A methionine projects from a helix of the target, an OmpA-like domain-containing protein from Alphaproteobacteria. It lies in a site of hydrophobic helix and strand residues bordered by charged side chains. The binder is a 114-residue nanobody. Every structure here is modeled, and each verdict on binding is a prediction from the modeled interface, not a measurement.

Target sequence: MHFITRLLLLTLIFIPYNLYASDKLLIEIEYNELEIKFPLEHNDSVTEITNNMQKNSNFNILIEASAYKDYAPLPQLRIIALKRAMEIRKSFLSKGADIERISINILDMESNKENKIKIYQVGK

Starting nanobody: QVQLQESGGGLVQAGGSLRLSCAASGSIFSIKIMGWYRQAPGKQREFVAISFDDFNNYAGSVKGRFTISRDNAKNTVYLQMNSLEPEDTAVYYCNVNIGRDNYWGQGTQVTVSA

Predicted starting complex, target first:
Amino acid sequence: MHFITRLLLLTLIFIPYNLYASDKLLIEIEYNELEIKFPLEHNDSVTEITNNMQKNSNFNILIEASAYKDYAPLPQLRIIALKRAMEIRKSFLSKGADIERISINILDMESNKENKIKIYQVGK
Amino acid sequence: QVQLQESGGGLVQAGGSLRLSCAASGSIFSIKIMGWYRQAPGKQREFVAISFDDFNNYAGSVKGRFTISRDNAKNTVYLQMNSLEPEDTAVYYCNVNIGRDNYWGQGTQVTVSA
Repeated sequence: MHFITRLLLLTLIFIPYNLYASDKLLIEIEYNELEIKFPLEHNDSVTEITNNMQKNSNFNILIEASAYKDYAPLPQLRIIALKRAMEIRKSFLSKGADIERISINILDMESNKENKIKIYQVGK
Repeated sequence: QVQLQESGGGLVQAGGSLRLSCAASGSIFSIKIMGWYRQAPGKQREFVAISFDDFNNYAGSVKGRFTISRDNAKNTVYLQMNSLEPEDTAVYYCNVNIGRDNYWGQGTQVTVSA
């Protein structure tokens, strides 16, 4: 029964491939307090990433944003995280990046006390 | 997989109003970033408005004239456009970010005649 065996192998191959795809961390930006401004020290990295995106149609980015300050209300921290992500995206757009290839994710900050932006290379 | 369907575009005279709608369908989560963007001929797609939790934000060129709103029960985001100007002429795109995923609609044409 060679037909059944070949079908099972194809199913197993496709399932593990999708489950093990992972993102590559490109930039990690630590912020002070509730600052929002894009840190100019990363300007060259944004240019390099944008150039790589233009060379490779599967090179997309994810901006993963958090904010934290002791005693700050969670609604305020969520807004700070979003504003940080939008400033980072604005920097990529100013260098010619395609907005359709930039995603933003605001982390759940009830369990995560990080005060940073992480920028990942993602597929698709 | 999420699909977005924009509607409500058309031709309007300067000073007029339009209301855009974007309905999201498919694998949807309850908390997401929803927004509107636009692209005029020969220009890059630009930010118009964004809605996240109780926070709404606007591009400076549309603030006070445009209002974003959402109906979470219908997974729909709206853009009320008042006091339209010829410079608002563009294809308007709906955008949804759900977790790590980013979805775009195909766009709806808005044309504002002098």

Numbering is sequential along each chain. Initially, binder Phe47 and Ile50 meet that methionine, target Met86, while binder Phe52 and Phe55 cover the helix around target Leu82. Binder Tyr37 hydrogen-bonds to target Arg89, and CDR3 runs beside a target strand. Each round mutates the best design so far, called the reference.

Round 1 makes I33L in CDR1, and the predicted outcome is improved engagement. The isoleucine only grazes target Leu82, Ile104 and Ile106, whereas leucine settles against Ile104, perhaps because branching farther from the backbone fits this hydrophobic patch better. Binder Gln44 also gains a hydrogen bond to target Asp98. The variant becomes the reference.

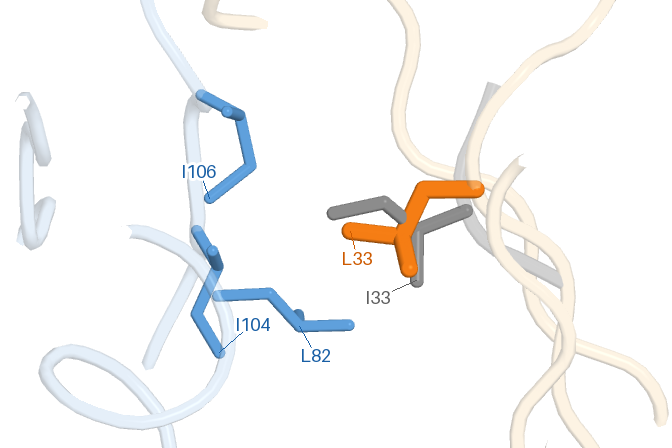
I33L, with the old side chain gray, the new one orange, and target Leu82, Ile104 and Ile106 blue. Here and below, any dashes link polar atoms that lie close in one sampled model; the discussion ignores those that don't recur across predictions.

In round 2, G99K in CDR3 presumably leaves binding on par with the reference. Glycine and lysine alike only skim target Ile104 and Asn105, so the added charge appears to find no partner. The mutation is not kept.

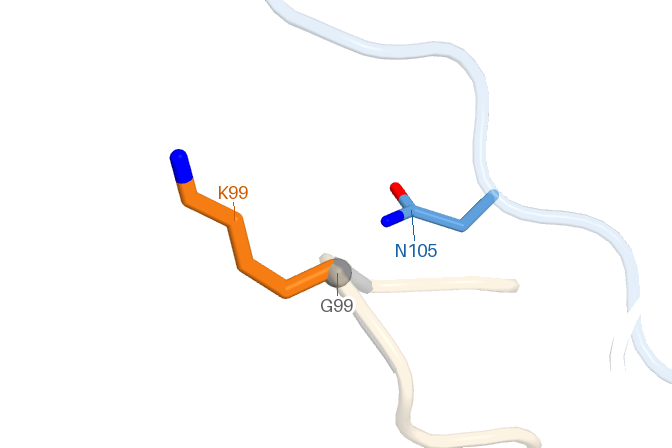
G99K beside target Asn105.

What K32E+I50M+D53Q+R100H produces in round 3 is far weaker predicted binding. In the reference, CDR2 Asp53 forms a salt bridge with target Arg78, and CDR3 Arg100 pairs with target Asp23 and Glu64. Removing those charges may outweigh any relief of repulsion between binder Lys32 and target Arg78, but the variant cannot be placed reliably, and no single mutation can be blamed.

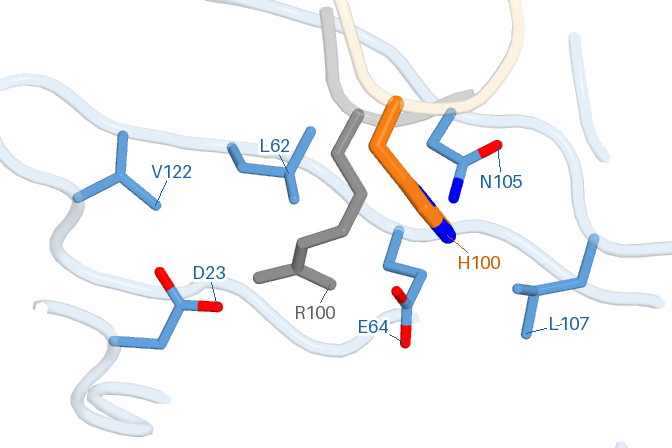
R100H, laid onto the earlier design's pose, near target Asp23, Leu62 and Glu64.

In round 4, I50Y+D53G+F55L+G99E makes modeled binding far weaker. Binder Tyr50 reaches target Leu82 as well as Met86, but binder Leu55 keeps only target Ile79, giving up Leu82 and Lys83. Binder Gly53 loses the bridge to target Arg78, and Glu99 in CDR3 stays peripheral. The CDR2 losses plausibly exceed what the tyrosine adds.

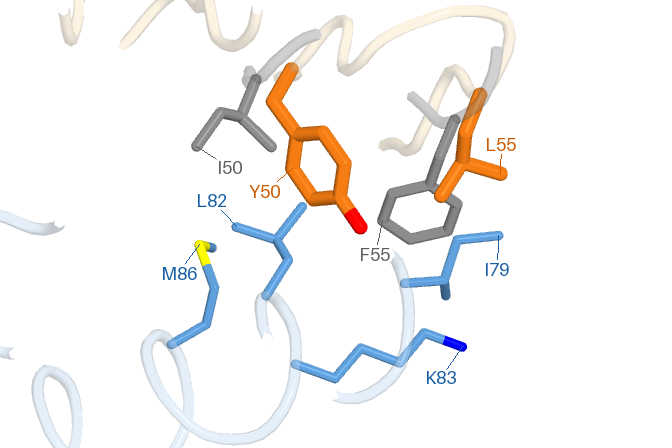
F55L and I50Y with target Ile79, Leu82, Lys83 and Met86.

In round 5, L33S is predicted to leave the nanobody's hold far looser. The small polar serine loses leucine's packing against target Ile104 and finds no lasting partner, while binder Ile50 parts from target Met86. This single mutation suggests that position 33 needs nonpolar bulk.

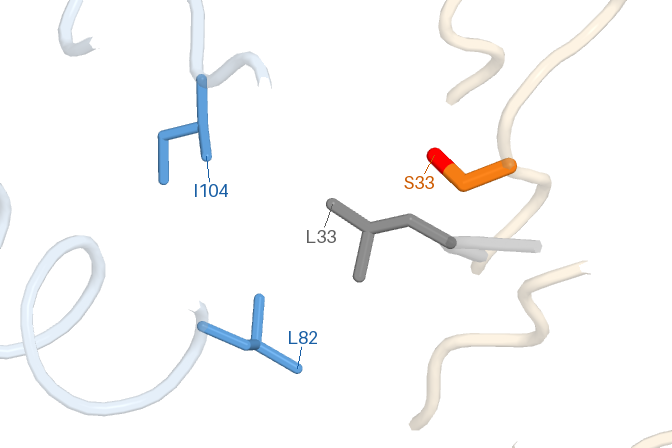
L33S with target Leu82 and Ile104.

Round 6 assesses N57D in CDR2, whose computed binding matches that of the reference. The asparagine merely brushes target Met86 and the aspartate makes no persistent contact, so little seems to be at stake. The reference stands.

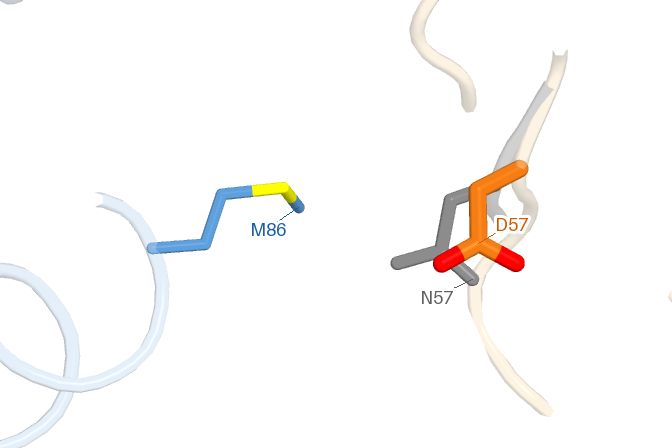
N57D near target Met86.

Round 7 makes N56T+N57D+N97A+G99K, and the predicted outcome is an improvement. In CDR3, Asn97 hydrogen-bonds to the backbone of target Ile104, whereas Ala97 only lightly touches that residue. Binder Thr56 has no regular partner, and binder Asp57 and Lys99, each neutral alone, remain marginal. A small nonpolar side chain might suit the hydrophobic surroundings of target Ile104, but the contacts do not explain the gain. All four mutations enter the reference, in which binder Leu33 now rests against target Leu82.

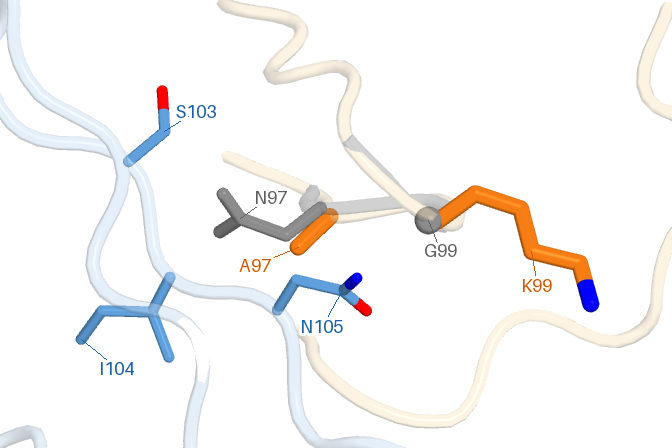
G99K and N97A beside target Ser103, Ile104 and Asn105.

In round 8, F52K+K99Y+R100W+N102Y presumably makes the nanobody a far poorer binder than the reference. It puts a charge where CDR2 Phe52 lies against target Arg78, Leu82 and Ile106, and loads CDR3 with aromatic rings at the expense of the Arg100 salt bridges. Either could be disruptive, but without a dependable pose the new contacts are unknown.

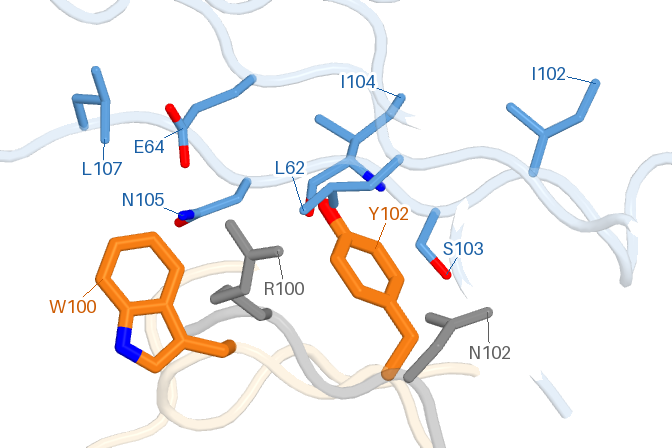
R100W and N102Y, laid onto the earlier design's pose, near target Leu62, Glu64 and Ser103.

Round 9, L33Q+F55G+K99N+N102T, yields far weaker computed binding. Binder Gln33 no longer packs against target Leu82, binder Gly55 abandons target Ile79, Leu82 and Lys83, and the pose shifts. In CDR3, Asn99 remains marginal and Thr102 gains a hydrogen bond to target Ser103, which apparently cannot repay the lost hydrophobic cover.

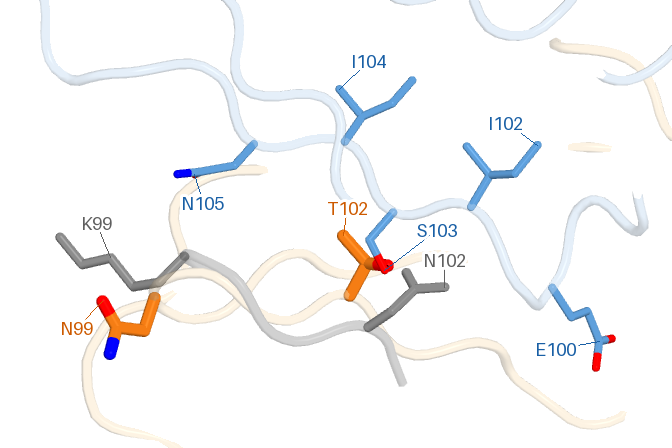
N102T and K99N along target Ile102, Ser103, Ile104 and Asn105.

In round 10, L33V+F52L+D57G+R100Y is expected to make binding far weaker. Binder positions 33 and 52, both against target Leu82, become smaller, and tyrosine cannot replace arginine's charge beside target Asp23 and Glu64. These are only possible causes, since no convincing placement emerges for the variant.

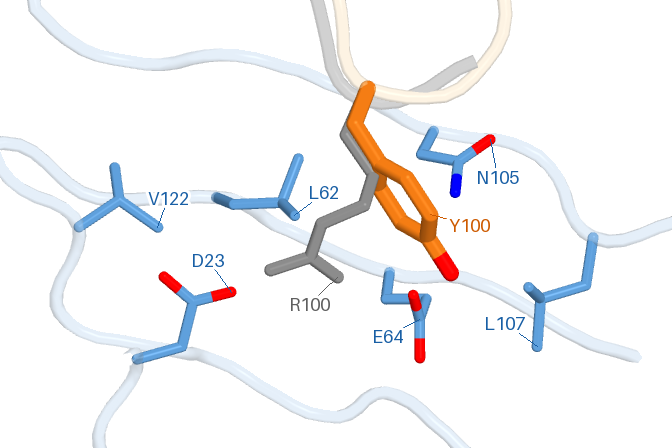
R100Y, laid onto the earlier design's pose, near target Asp23, Leu62 and Glu64.

In round 11, D101S leaves the modeled hold as it was. Neither aspartate nor serine engages the target consistently from this CDR3 position, so the charge seems dispensable. The mutation is not adopted.

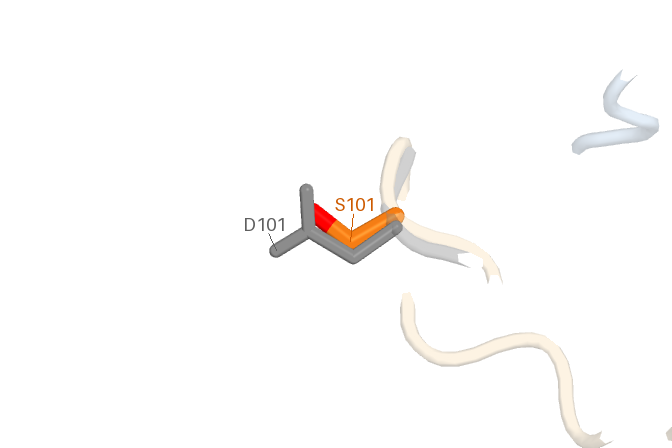
D101S, with no target residue close enough to draw.

Round 12 assesses R100M, whose predicted binding is weaker than that of the reference. Methionine preserves the packing against target Leu62 but loses the salt bridges to target Asp23 and Glu64. Although binder Asp53 gains a bridge to target Arg78, the net loss suggests that this acidic patch calls for a positive charge as well as a long side chain.

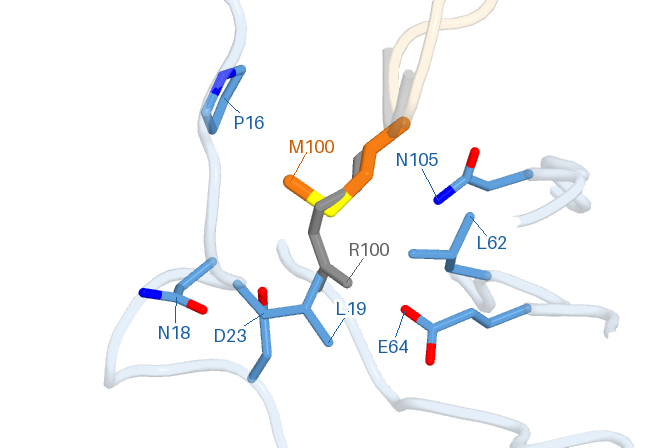
R100M with target Asp23, Leu62, Glu64 and neighboring residues.

Round 13 makes the reversion T56N, with no change in predicted engagement. Neither residue holds a target contact from this part of CDR2, and the reference keeps threonine. With positions 56, 57 and 99 each neutral when changed singly, N97A becomes the likeliest source of the round 7 gain, although it has not been isolated and a joint effect remains possible.

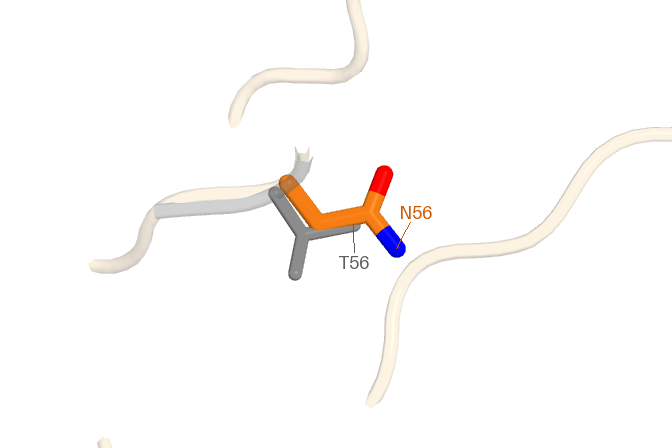
T56N, with no target residue near enough to show.

In round 14, I98V presumably leaves the binder level with the reference. Neither side chain makes sustained contact from this CDR3 position, which may be why trimming a carbon has no evident effect. Binder Ile98 stays.

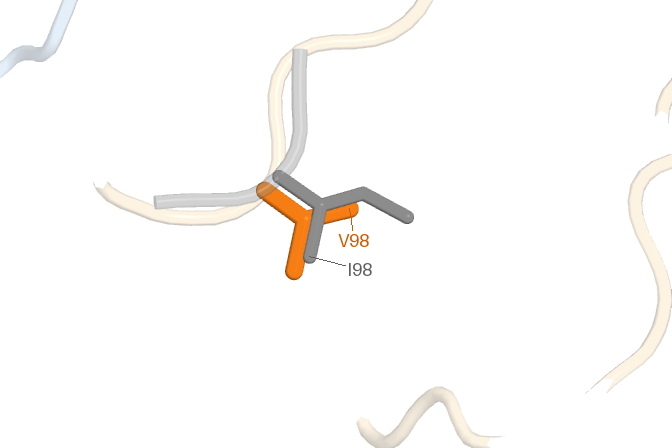
I98V, with no target residue within drawing range.

What L33I+I50V+F52W+F55V produces in round 15 is weaker modeled binding. Binder Trp52 retains the partners of phenylalanine, but binder Val55 trades target Ile79, Leu82 and Lys83 for Pro75. Binder Ile33 loses target Leu82, binder Val50 moves from target Met86 to Leu82, and binder Arg100 loses its bridge to target Glu64. The beta-branched replacements may fit the helix less well, though their effects cannot be separated from the larger ring's.

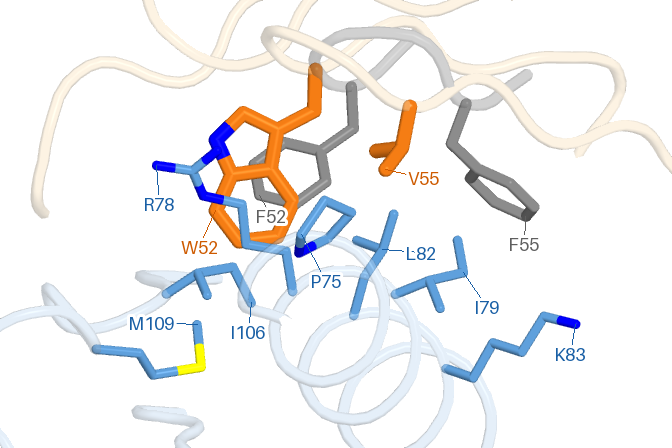
F52W and F55V with target Pro75, Arg78, Ile79, Leu82, Lys83 and Ile106.

In round 16, Y58E makes no difference to computed binding. Neither the ring nor the carboxylate has a stable target partner, consistent with this CDR2 position lying outside the interface. The reference is unchanged.

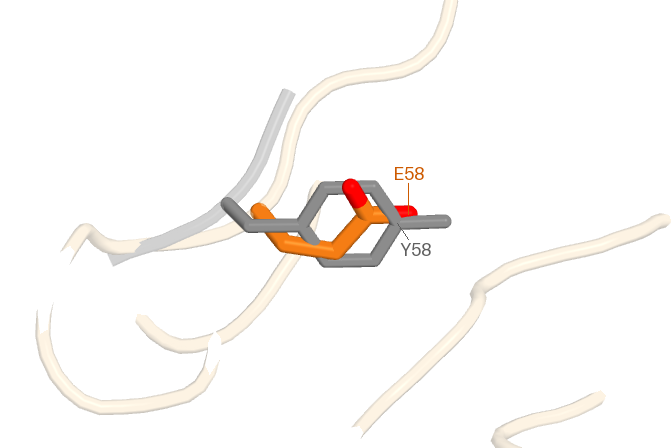
Y58E, with no target residue close enough to appear.

The best design overall is the round 7 variant, which carries I33L+N56T+N57D+N97A+G99K. Its interface is modeled with confidence, and it is predicted to bind better than the starting nanobody.

Final sequence: QVQLQESGGGLVQAGGSLRLSCAASGSIFSIKLMGWYRQAPGKQREFVAISFDDFTDYAGSVKGRFTISRDNAKNTVYLQMNSLEPEDTAVYYCNVAIKRDNYWGQGTQVTVSA

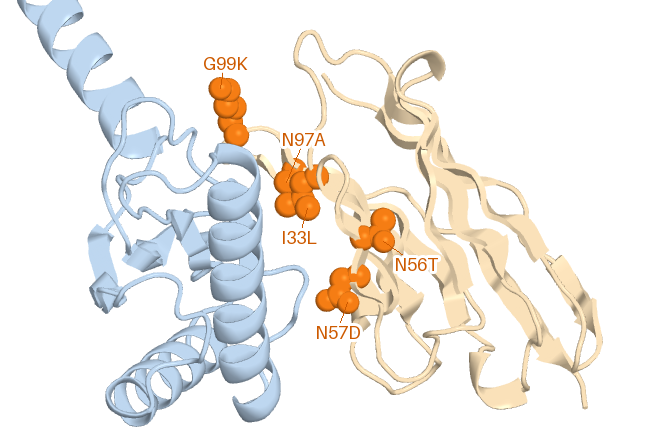
The final complex, with the target pale blue, the binder pale orange and side chains that differ from the start as orange spheres.

For this target, the predictions favor hydrophobic cover around target Leu82, supplied by leucine at binder position 33 and phenylalanines at 52 and 55, although the rings were changed only in combinations. They also favor binder Arg100 opposite target Asp23 and Glu64 and, more tentatively, alanine at binder position 97. The best model keeps binder Phe47 and Ile50 on target Met86, with framework hydrogen bonds from Tyr37 to target Arg89 and from Gln44 to target Asp98; the framework itself was never varied. Binder positions 56, 57, 58, 98, 99 and 101 tolerate the single mutations tried. The predictions argue against a polar residue at binder position 33, loss of the positive charge at 100, and combinations that strip the aromatic ring from 52 or 55.